Designing a minibinder for an Agromyces DUF3806 domain-containing protein

Target sequence: MPLFGNRSRSALPPLAELVEQEREWIDAHLDLVEGTGTDVADADQVRGLYEHWAGRWKRINPPERSDPRTRINALGVALGEHLVRCTSLEWRITTDEYRPELVVINPRSRTMLSPVQLVEQNWLAEKPGTFITEVVEVERARNPAKGRRGRP

Starting binder: DEVRRLLRFLDEMVDLFAEELYEARRRGGSSDPEARRRFRAAWARFARRIEARIAASAIRSEEAKRFVSIIQKVERLLDE

Folding the sequences together gives this model.
Amino acid sequence: MPLFGNRSRSALPPLAELVEQEREWIDAHLDLVEGTGTDVADADQVRGLYEHWAGRWKRINPPERSDPRTRINALGVALGEHLVRCTSLEWRITTDEYRPELVVINPRSRTMLSPVQLVEQNWLAEKPGTFITEVVEVERARNPAKGRRGRP
Amino acid sequence: DEVRRLLRFLDEMVDLFAEELYEARRRGGSSDPEARRRFRAAWARFARRIEARIAASAIRSEEAKRFVSIIQKVERLLDE
Repeated sequence: MPLFGNRSRSALPPLAELVEQEREWIDAHLDLVEGTGTDVADADQVRGLYEHWAGRWKRINPPERSDPRTRINALGVALGEHLVRCTSLEWRITTDEYRPELVVINPRSRTMLSPVQLVEQNWLAEKPGTFITEVVEVERARNPAKGRRGRP
Repeated sequence: DEVRRLLRFLDEMVDLFAEELYEARRRGGSSDPEARRRFRAAWARFARRIEARIAASAIRSEEAKRFVSIIQKVERLLDE
């Protein structure tokens, strides 16, 4: 699923490498995900965590639901990190948007995804977690890994 | 300002872990001890990063008290 849906012809927005603050933000959310016993390297486990958290949240009456922001962020970070580990996609941050956003990109294939926004869109639309394993399957085929797994 | 945002995030993270720990306790068996071990390890890594950031910043007495309060919440949670 493309970011913003109508970007097929435009150049990628301005992007930058992550700085320490952004890396720490990612690492904090990965610590939370791993603290649940979820293996980020396993897309089925990331999907399972989404279904666990979103399912529990949906069962709570709307006025009593907690803010899902941190769960959505953690799931988006987990999905993005999985993609970076198993494909040629790389983390970047947008610099010329209304709000900076973490994305995973491959300029050669013209791939840019915002995994946090993808999770958010599906969570708010009350969709099941199948989009997680579907996007991983698509991106593994489109952006195959180049042998850099296991190295920072 | 940055410290305030970090403390809010930390508090939210602890609340989410508390939820996961209660779920592990309900499953029984070895689920709860394993969940506590994983959280303790993750918390130790995260706390070191946050402490370094706070130590590098000018921190007010109120913010320091809030950080201590969060640490005490984690210790109580892990001792249950």

All structures and binding effects described here come from computation, and none is an experimental result.

The first mutant puts lysine in place of Arg49, on the binder's second helix, where the arginine rests against the target's Asp27 and forms a salt bridge with its Asp31. The substitution is predicted to diminish binding, and the starting design remains the running best. The mutant cannot be placed reliably on the target. Lysine keeps the positive charge, so the loss may reflect arginine's longer reach and broader hydrogen-bonding head.

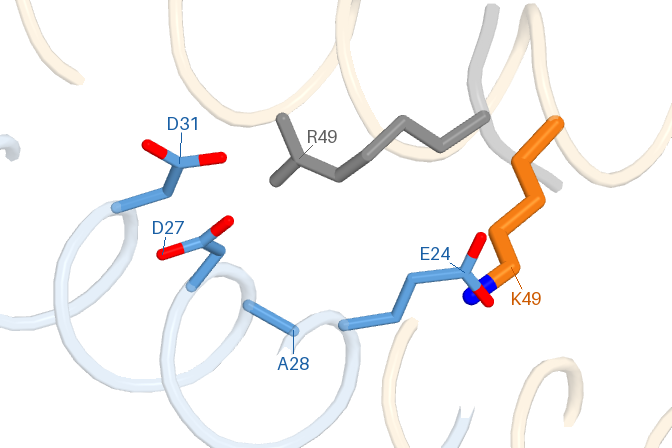
Lysine in place of Arg49, laid onto the earlier pose near the target's Glu24, Asp27, Ala28 and Asp31, with the old side chain gray, the new one orange and target residues blue. Each close-up shows one of several predicted models, with close polar atoms joined by dashes; the text goes by what most predictions agree on, which may be fewer bonds.

On the binder's first helix, Met13 only grazes the target's Ala28, Asp31 and Leu32. With leucine in its place, predicted binding diminishes, so the starting design stays. No trustworthy binding arrangement emerges. Both side chains are hydrophobic, which suggests a matter of shape, but such faint contacts do not settle the cause.

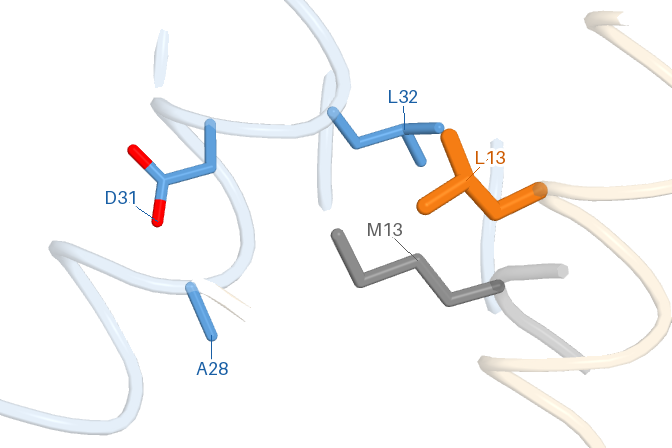
Leucine in place of Met13, with the target's Ala28, Asp31 and Leu32.

Next comes isoleucine in place of Leu16, a first-helix residue that lies against the target's Leu32, Thr70 and Arg71. This is predicted to boost binding greatly, and the mutant becomes the running best. Ile16 keeps those partners and adds the target's Trp53. Elsewhere, the binder's Phe9 gains contact with the target's Leu32 and Thr70, and the binder's Glu2 with the target's Gln21. Isoleucine is an isomer of leucine that branches closer to the backbone, and this shape probably seats the whole helix more snugly.

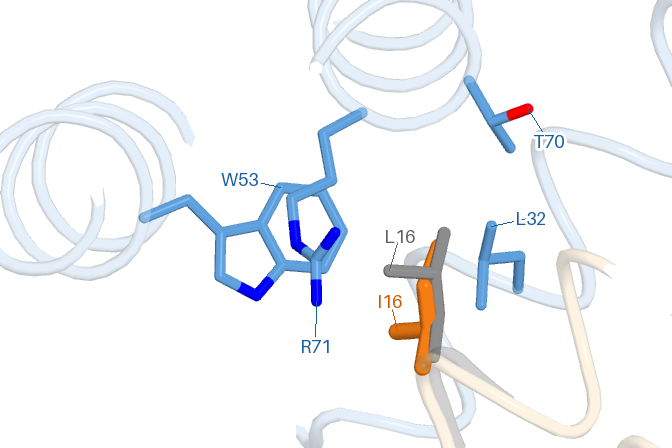
Isoleucine in place of Leu16, with the target's Leu32, Trp53, Thr70 and Arg71.

Ile70, on the binder's third helix, has no lasting contact with the target. Threonine in its place is predicted to diminish binding sharply, and the Ile16 design is kept. Thr70 of the binder makes no lasting contact either, yet the contacts just gained by the binder's Phe9 and Glu2 disappear, while its Glu20 packs against the target's Trp53. The effect appears indirect: a smaller, more polar residue may weaken the packing that holds the binder's helices in position.

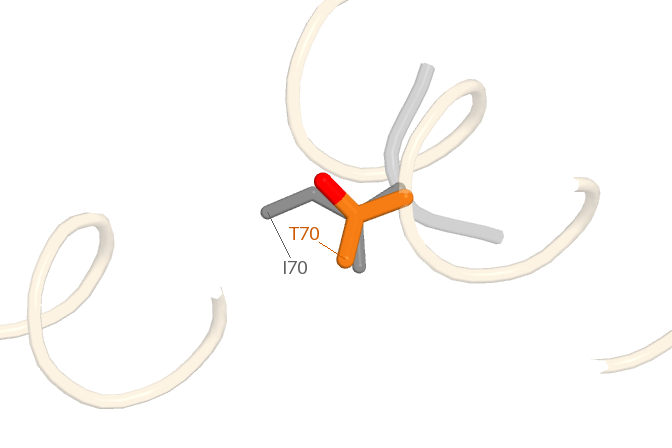
Threonine in place of the binder's Ile70, with no target residue close enough to be drawn.

Another mutant carries tyrosine in place of Glu20, on the first helix. The glutamate hydrogen-bonds to the target's His52 and Trp53 and forms a salt bridge with its Arg56. Predicted binding diminishes greatly, leaving the running best unchanged. The mutant has no dependable pose on the target. A bulky, neutral ring probably cannot reproduce the way a carboxylate accepts hydrogen bonds from these neighbors.

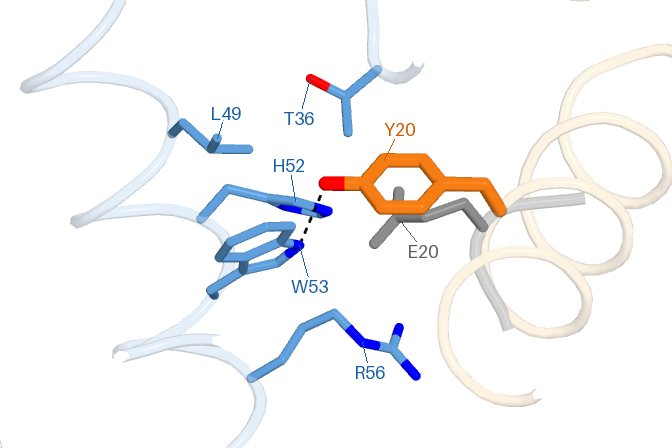
Tyrosine in place of Glu20, with the target's Thr36, Leu49, His52, Trp53 and Arg56.

Glutamine is then tried in place of the binder's Ile16, which nestles among the target's Leu32, Trp53, Thr70 and Arg71. The substitution is predicted to diminish binding severely, so isoleucine stays. Where this mutant would sit is uncertain. Burying a polar amide against leucine and tryptophan is probably costly, and the three residues tried here suggest that both hydrophobicity and shape matter.

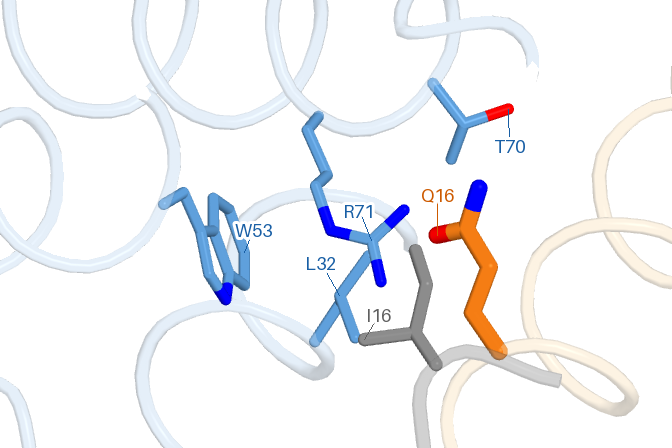
Glutamine in place of Ile16, laid onto the earlier pose beside the target's Leu32, Trp53, Thr70 and Arg71.

Farther along the first helix, Glu23 forms a salt bridge with the target's Arg56. Aspartate in its place leaves predicted binding about the same, and the running best keeps glutamate. Asp23 preserves the bridge, although the binder's Glu2 loses touch with the target's Gln21. The long, flexible arginine can presumably meet an acid of either length.

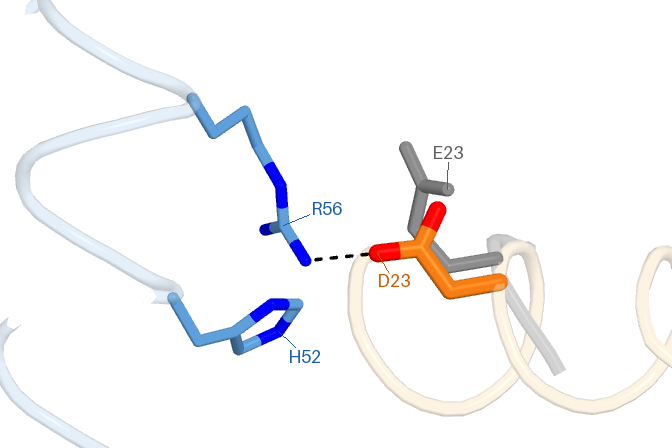
Aspartate in place of Glu23, with the target's His52 and Arg56.

Phenylalanine now goes in place of the binder's Met13, which in the running best only brushes the target's Leu32. Binding is predicted to change little, and methionine is retained. The new ring does pack against that leucine, but the binder's Phe9 loses its own contact with it. One hydrophobic contact seems to be traded for another.

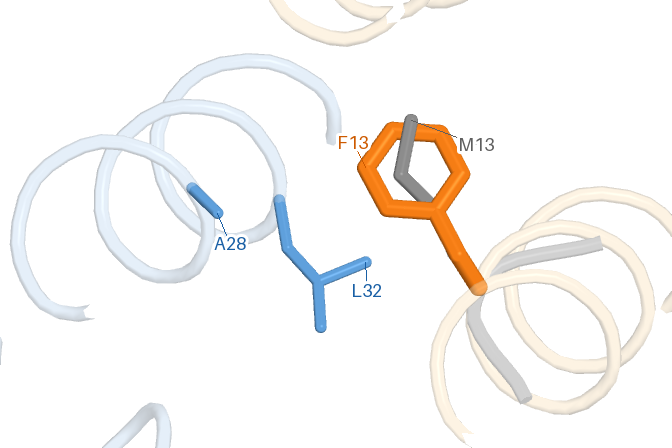
Phenylalanine in place of Met13, with the target's Ala28 and Leu32.

The next substitution is valine in place of Ala42, a second-helix residue that scarcely reaches the target's Asp31 and Gly35. It is predicted to boost binding, and Val42 joins Ile16 in the running best. The valine packs against the target's Asp31, as does the binder's Phe46, while the contact between the binder's Glu2 and the target's Gln21 is lost. The larger side chain likely fills a gap that alanine leaves open. Even a charged target residue has carbon atoms to pack against.

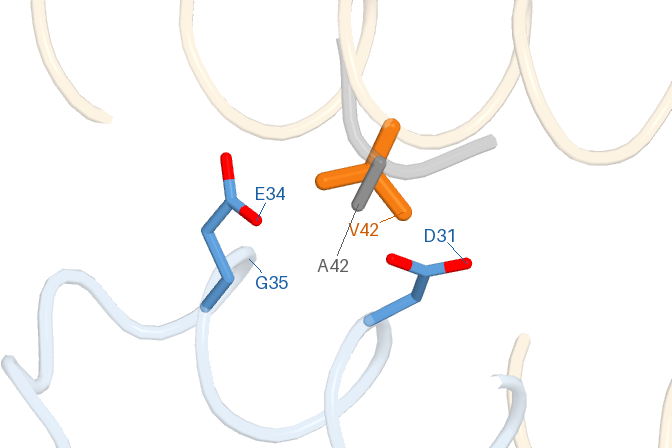
Valine in place of Ala42, with the target's Asp31, Glu34 and Gly35.

Arg38, also on the binder's second helix, lies against Gly37 in a target loop. Glutamate in its place brings a large drop in predicted binding, and the running best keeps arginine. Glu38 makes only glancing contact with the target's Glu34 and Gly35. The shorter side chain loses the loop contact, and its negative charge is probably unwelcome near the target's acidic side chains and backbone carbonyls.

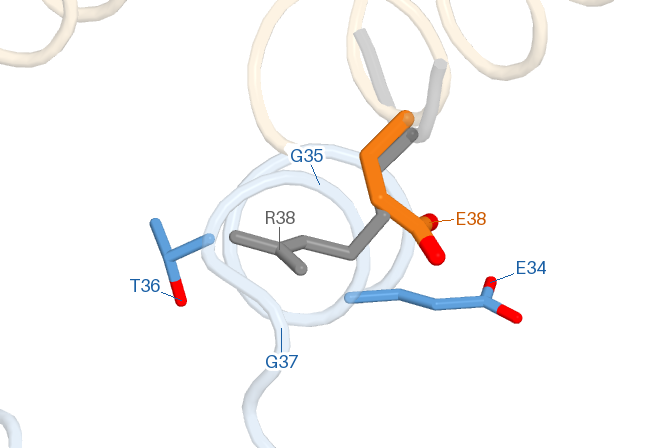
Glutamate in place of Arg38, with the target's Glu34, Gly35, Thr36 and Gly37.

Leucine is tried in place of the binder's Val42, which rests on the target's Asp31. Predicted binding holds roughly steady, so valine stays. Leu42 rests on the same aspartate, and the binder's Phe17 gains contact with the target's Thr36. The site seems to have room for either side chain, with little more to gain once the gap is filled.

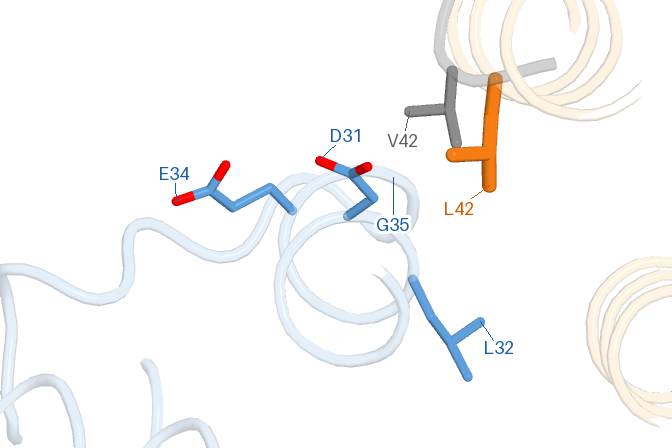
Leucine in place of Val42, with the target's Asp31, Leu32, Glu34 and Gly35.

Another mutant has tyrosine in place of Arg53, a second-helix residue that forms a salt bridge with the target's Glu24. This is predicted to boost binding, and Tyr53 is carried forward with Ile16 and Val42. The tyrosine has no persistent contact with the target. The binder's Phe9 also parts from the target's Thr70, and the binder's Arg49 loses its bridge to the target's Asp31, pairing with the target's Glu24 in this design. The contacts do not explain the gain, though they suggest that an individual salt bridge can be dispensable.

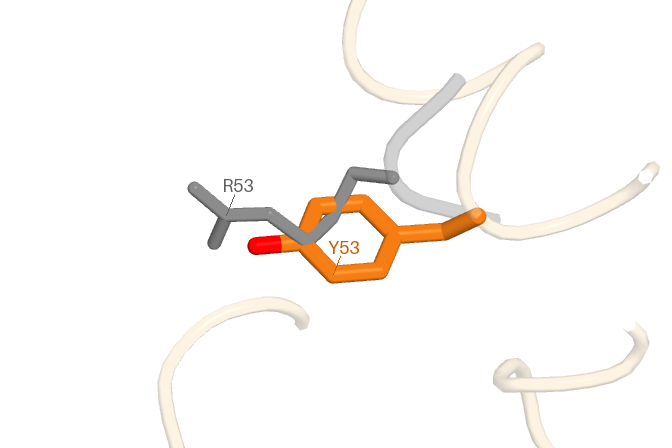
Tyrosine in place of Arg53, with the old binder laid onto the new pose and no target residue close enough to be drawn.

In the running best, the binder's Met13 now packs against the target's Leu32. Serine in its place is predicted to diminish binding, and methionine is kept. Ser13 hardly reaches the leucine. The binder's Arg45 and Arg49 gain salt bridges with the target's Glu34 and Asp31, respectively, and the binder's Glu2 no longer sits close to the like-charged Glu24 of the target. These changes apparently cannot repay the lost hydrophobic packing. Leucine also fared worse here, in the starting design, so hydrophobicity alone may not suffice.

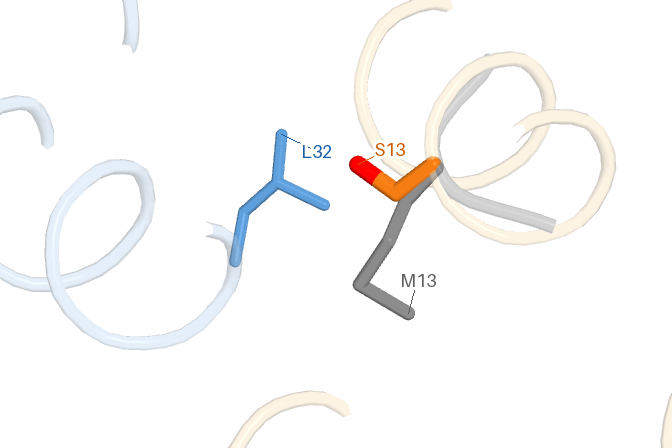
Serine in place of Met13, with the target's Leu32.

Leucine then goes in place of the binder's Glu20, which hydrogen-bonds to the target's His52 and Trp53. Binding is predicted to diminish steeply, and the running best stands. The binder shifts on the target, with Leu20 lying against the target's Thr36. Since an aromatic and an aliphatic replacement both fare badly, the carboxylate's hydrogen bonds probably help fix the binder's position.

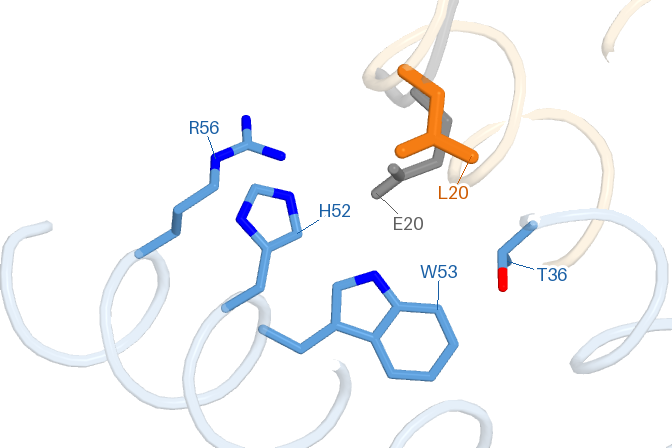
Leucine in place of Glu20, with the target's Thr36, His52, Trp53 and Arg56.

Arg60 sits in a binder loop and has no regular partner on the target. With serine in its place, predicted binding is essentially unchanged, and the substitution is not adopted. Ser60 likewise stays clear of the target, so the size and charge of this residue appear to matter little.

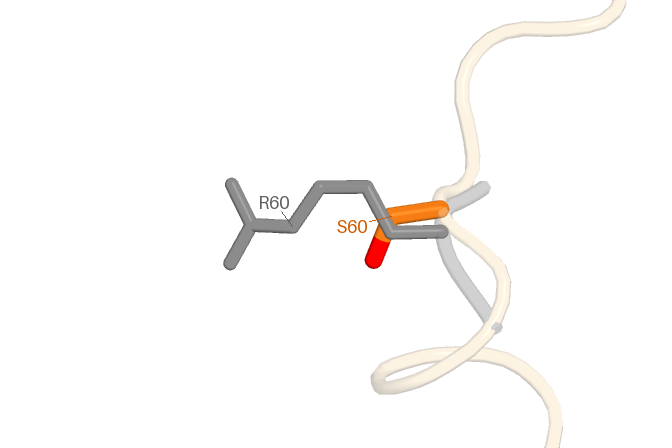
Serine in place of Arg60, with no target residue close enough to be drawn.

Asparagine is put in place of Phe9, whose ring extends from the binder's first helix to cover the target's Ala28, His29 and Leu32. The prediction is for greatly diminished binding, so phenylalanine remains. No convincing complex emerges. A small polar amide probably cannot replace the broad nonpolar surface that the ring presses against this target helix.

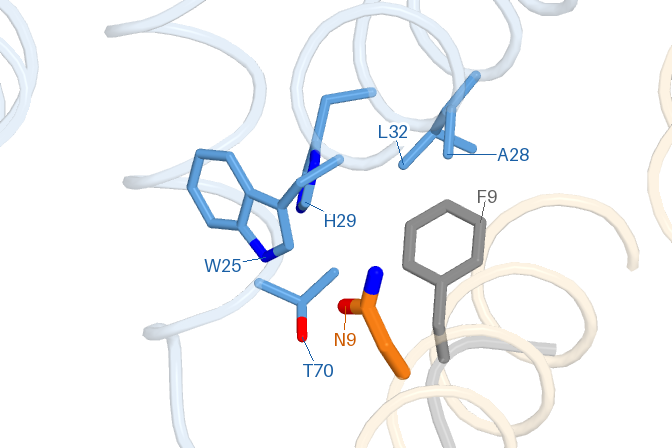
Asparagine in place of Phe9, with the target's Trp25, Ala28, His29, Leu32 and Thr70.

Near the start of the binder's first helix, Arg5 lightly touches the target's Gln21. Lysine in its place has no clear effect on predicted binding, and arginine is retained. Lys5 touches the glutamine just as lightly. At the edge of the interface, the two basic residues seem interchangeable.

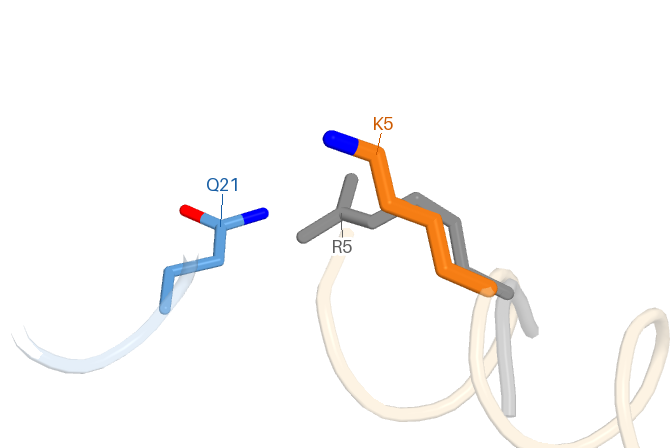
Lysine in place of Arg5, with the target's Gln21.

The best design overall has isoleucine in place of Leu16, valine in place of Ala42 and tyrosine in place of Arg53. It is predicted to bind far better than the starting design, and its interface is modelled with confidence.

Final binder: DEVRRLLRFLDEMVDIFAEELYEARRRGGSSDPEARRRFRAVWARFARRIEAYIAASAIRSEEAKRFVSIIQKVERLLDE

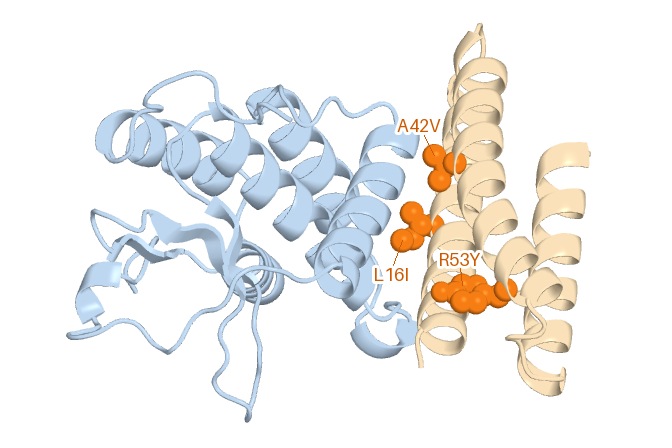
The whole final complex, with the target pale blue, the binder pale orange and the side chains that differ from the start as orange spheres.

For this target, the predictions favor a hydrophobic face on the binder's first helix, gathered around the target's Leu32. Phe9, Met13, Ile16 and Phe17 supply it, with a large ring preferred at position 9, methionine or phenylalanine at 13, and isoleucine over leucine at 16. Beside this face, they favor the binder's Glu20 for hydrogen bonds to the target's His52 and Trp53. The binder's Glu19 and Glu23 meet the target's Arg56, with Glu19 also reaching its Arg71, and either acid serves at position 23.

On the binder's second helix, the predictions favor valine or leucine at position 42, packing beside Phe46 against the target's Asp31. Arginines complement the target's acidic helix and the loop that follows: the binder's Arg38 hydrogen-bonds to the backbone of the target's Gly35, Arg45 pairs with its Asp31, and Arg49 with its Glu24. Tyrosine is preferred to arginine at binder position 53, for reasons that remain unclear.

The predictions disfavor polar residues at binder positions 9, 13 and 16, leucine at 13, tyrosine or leucine at 20, glutamate at 38 and lysine at 49. They also favor keeping the binder's Ile70, which seems to support the interface from a distance.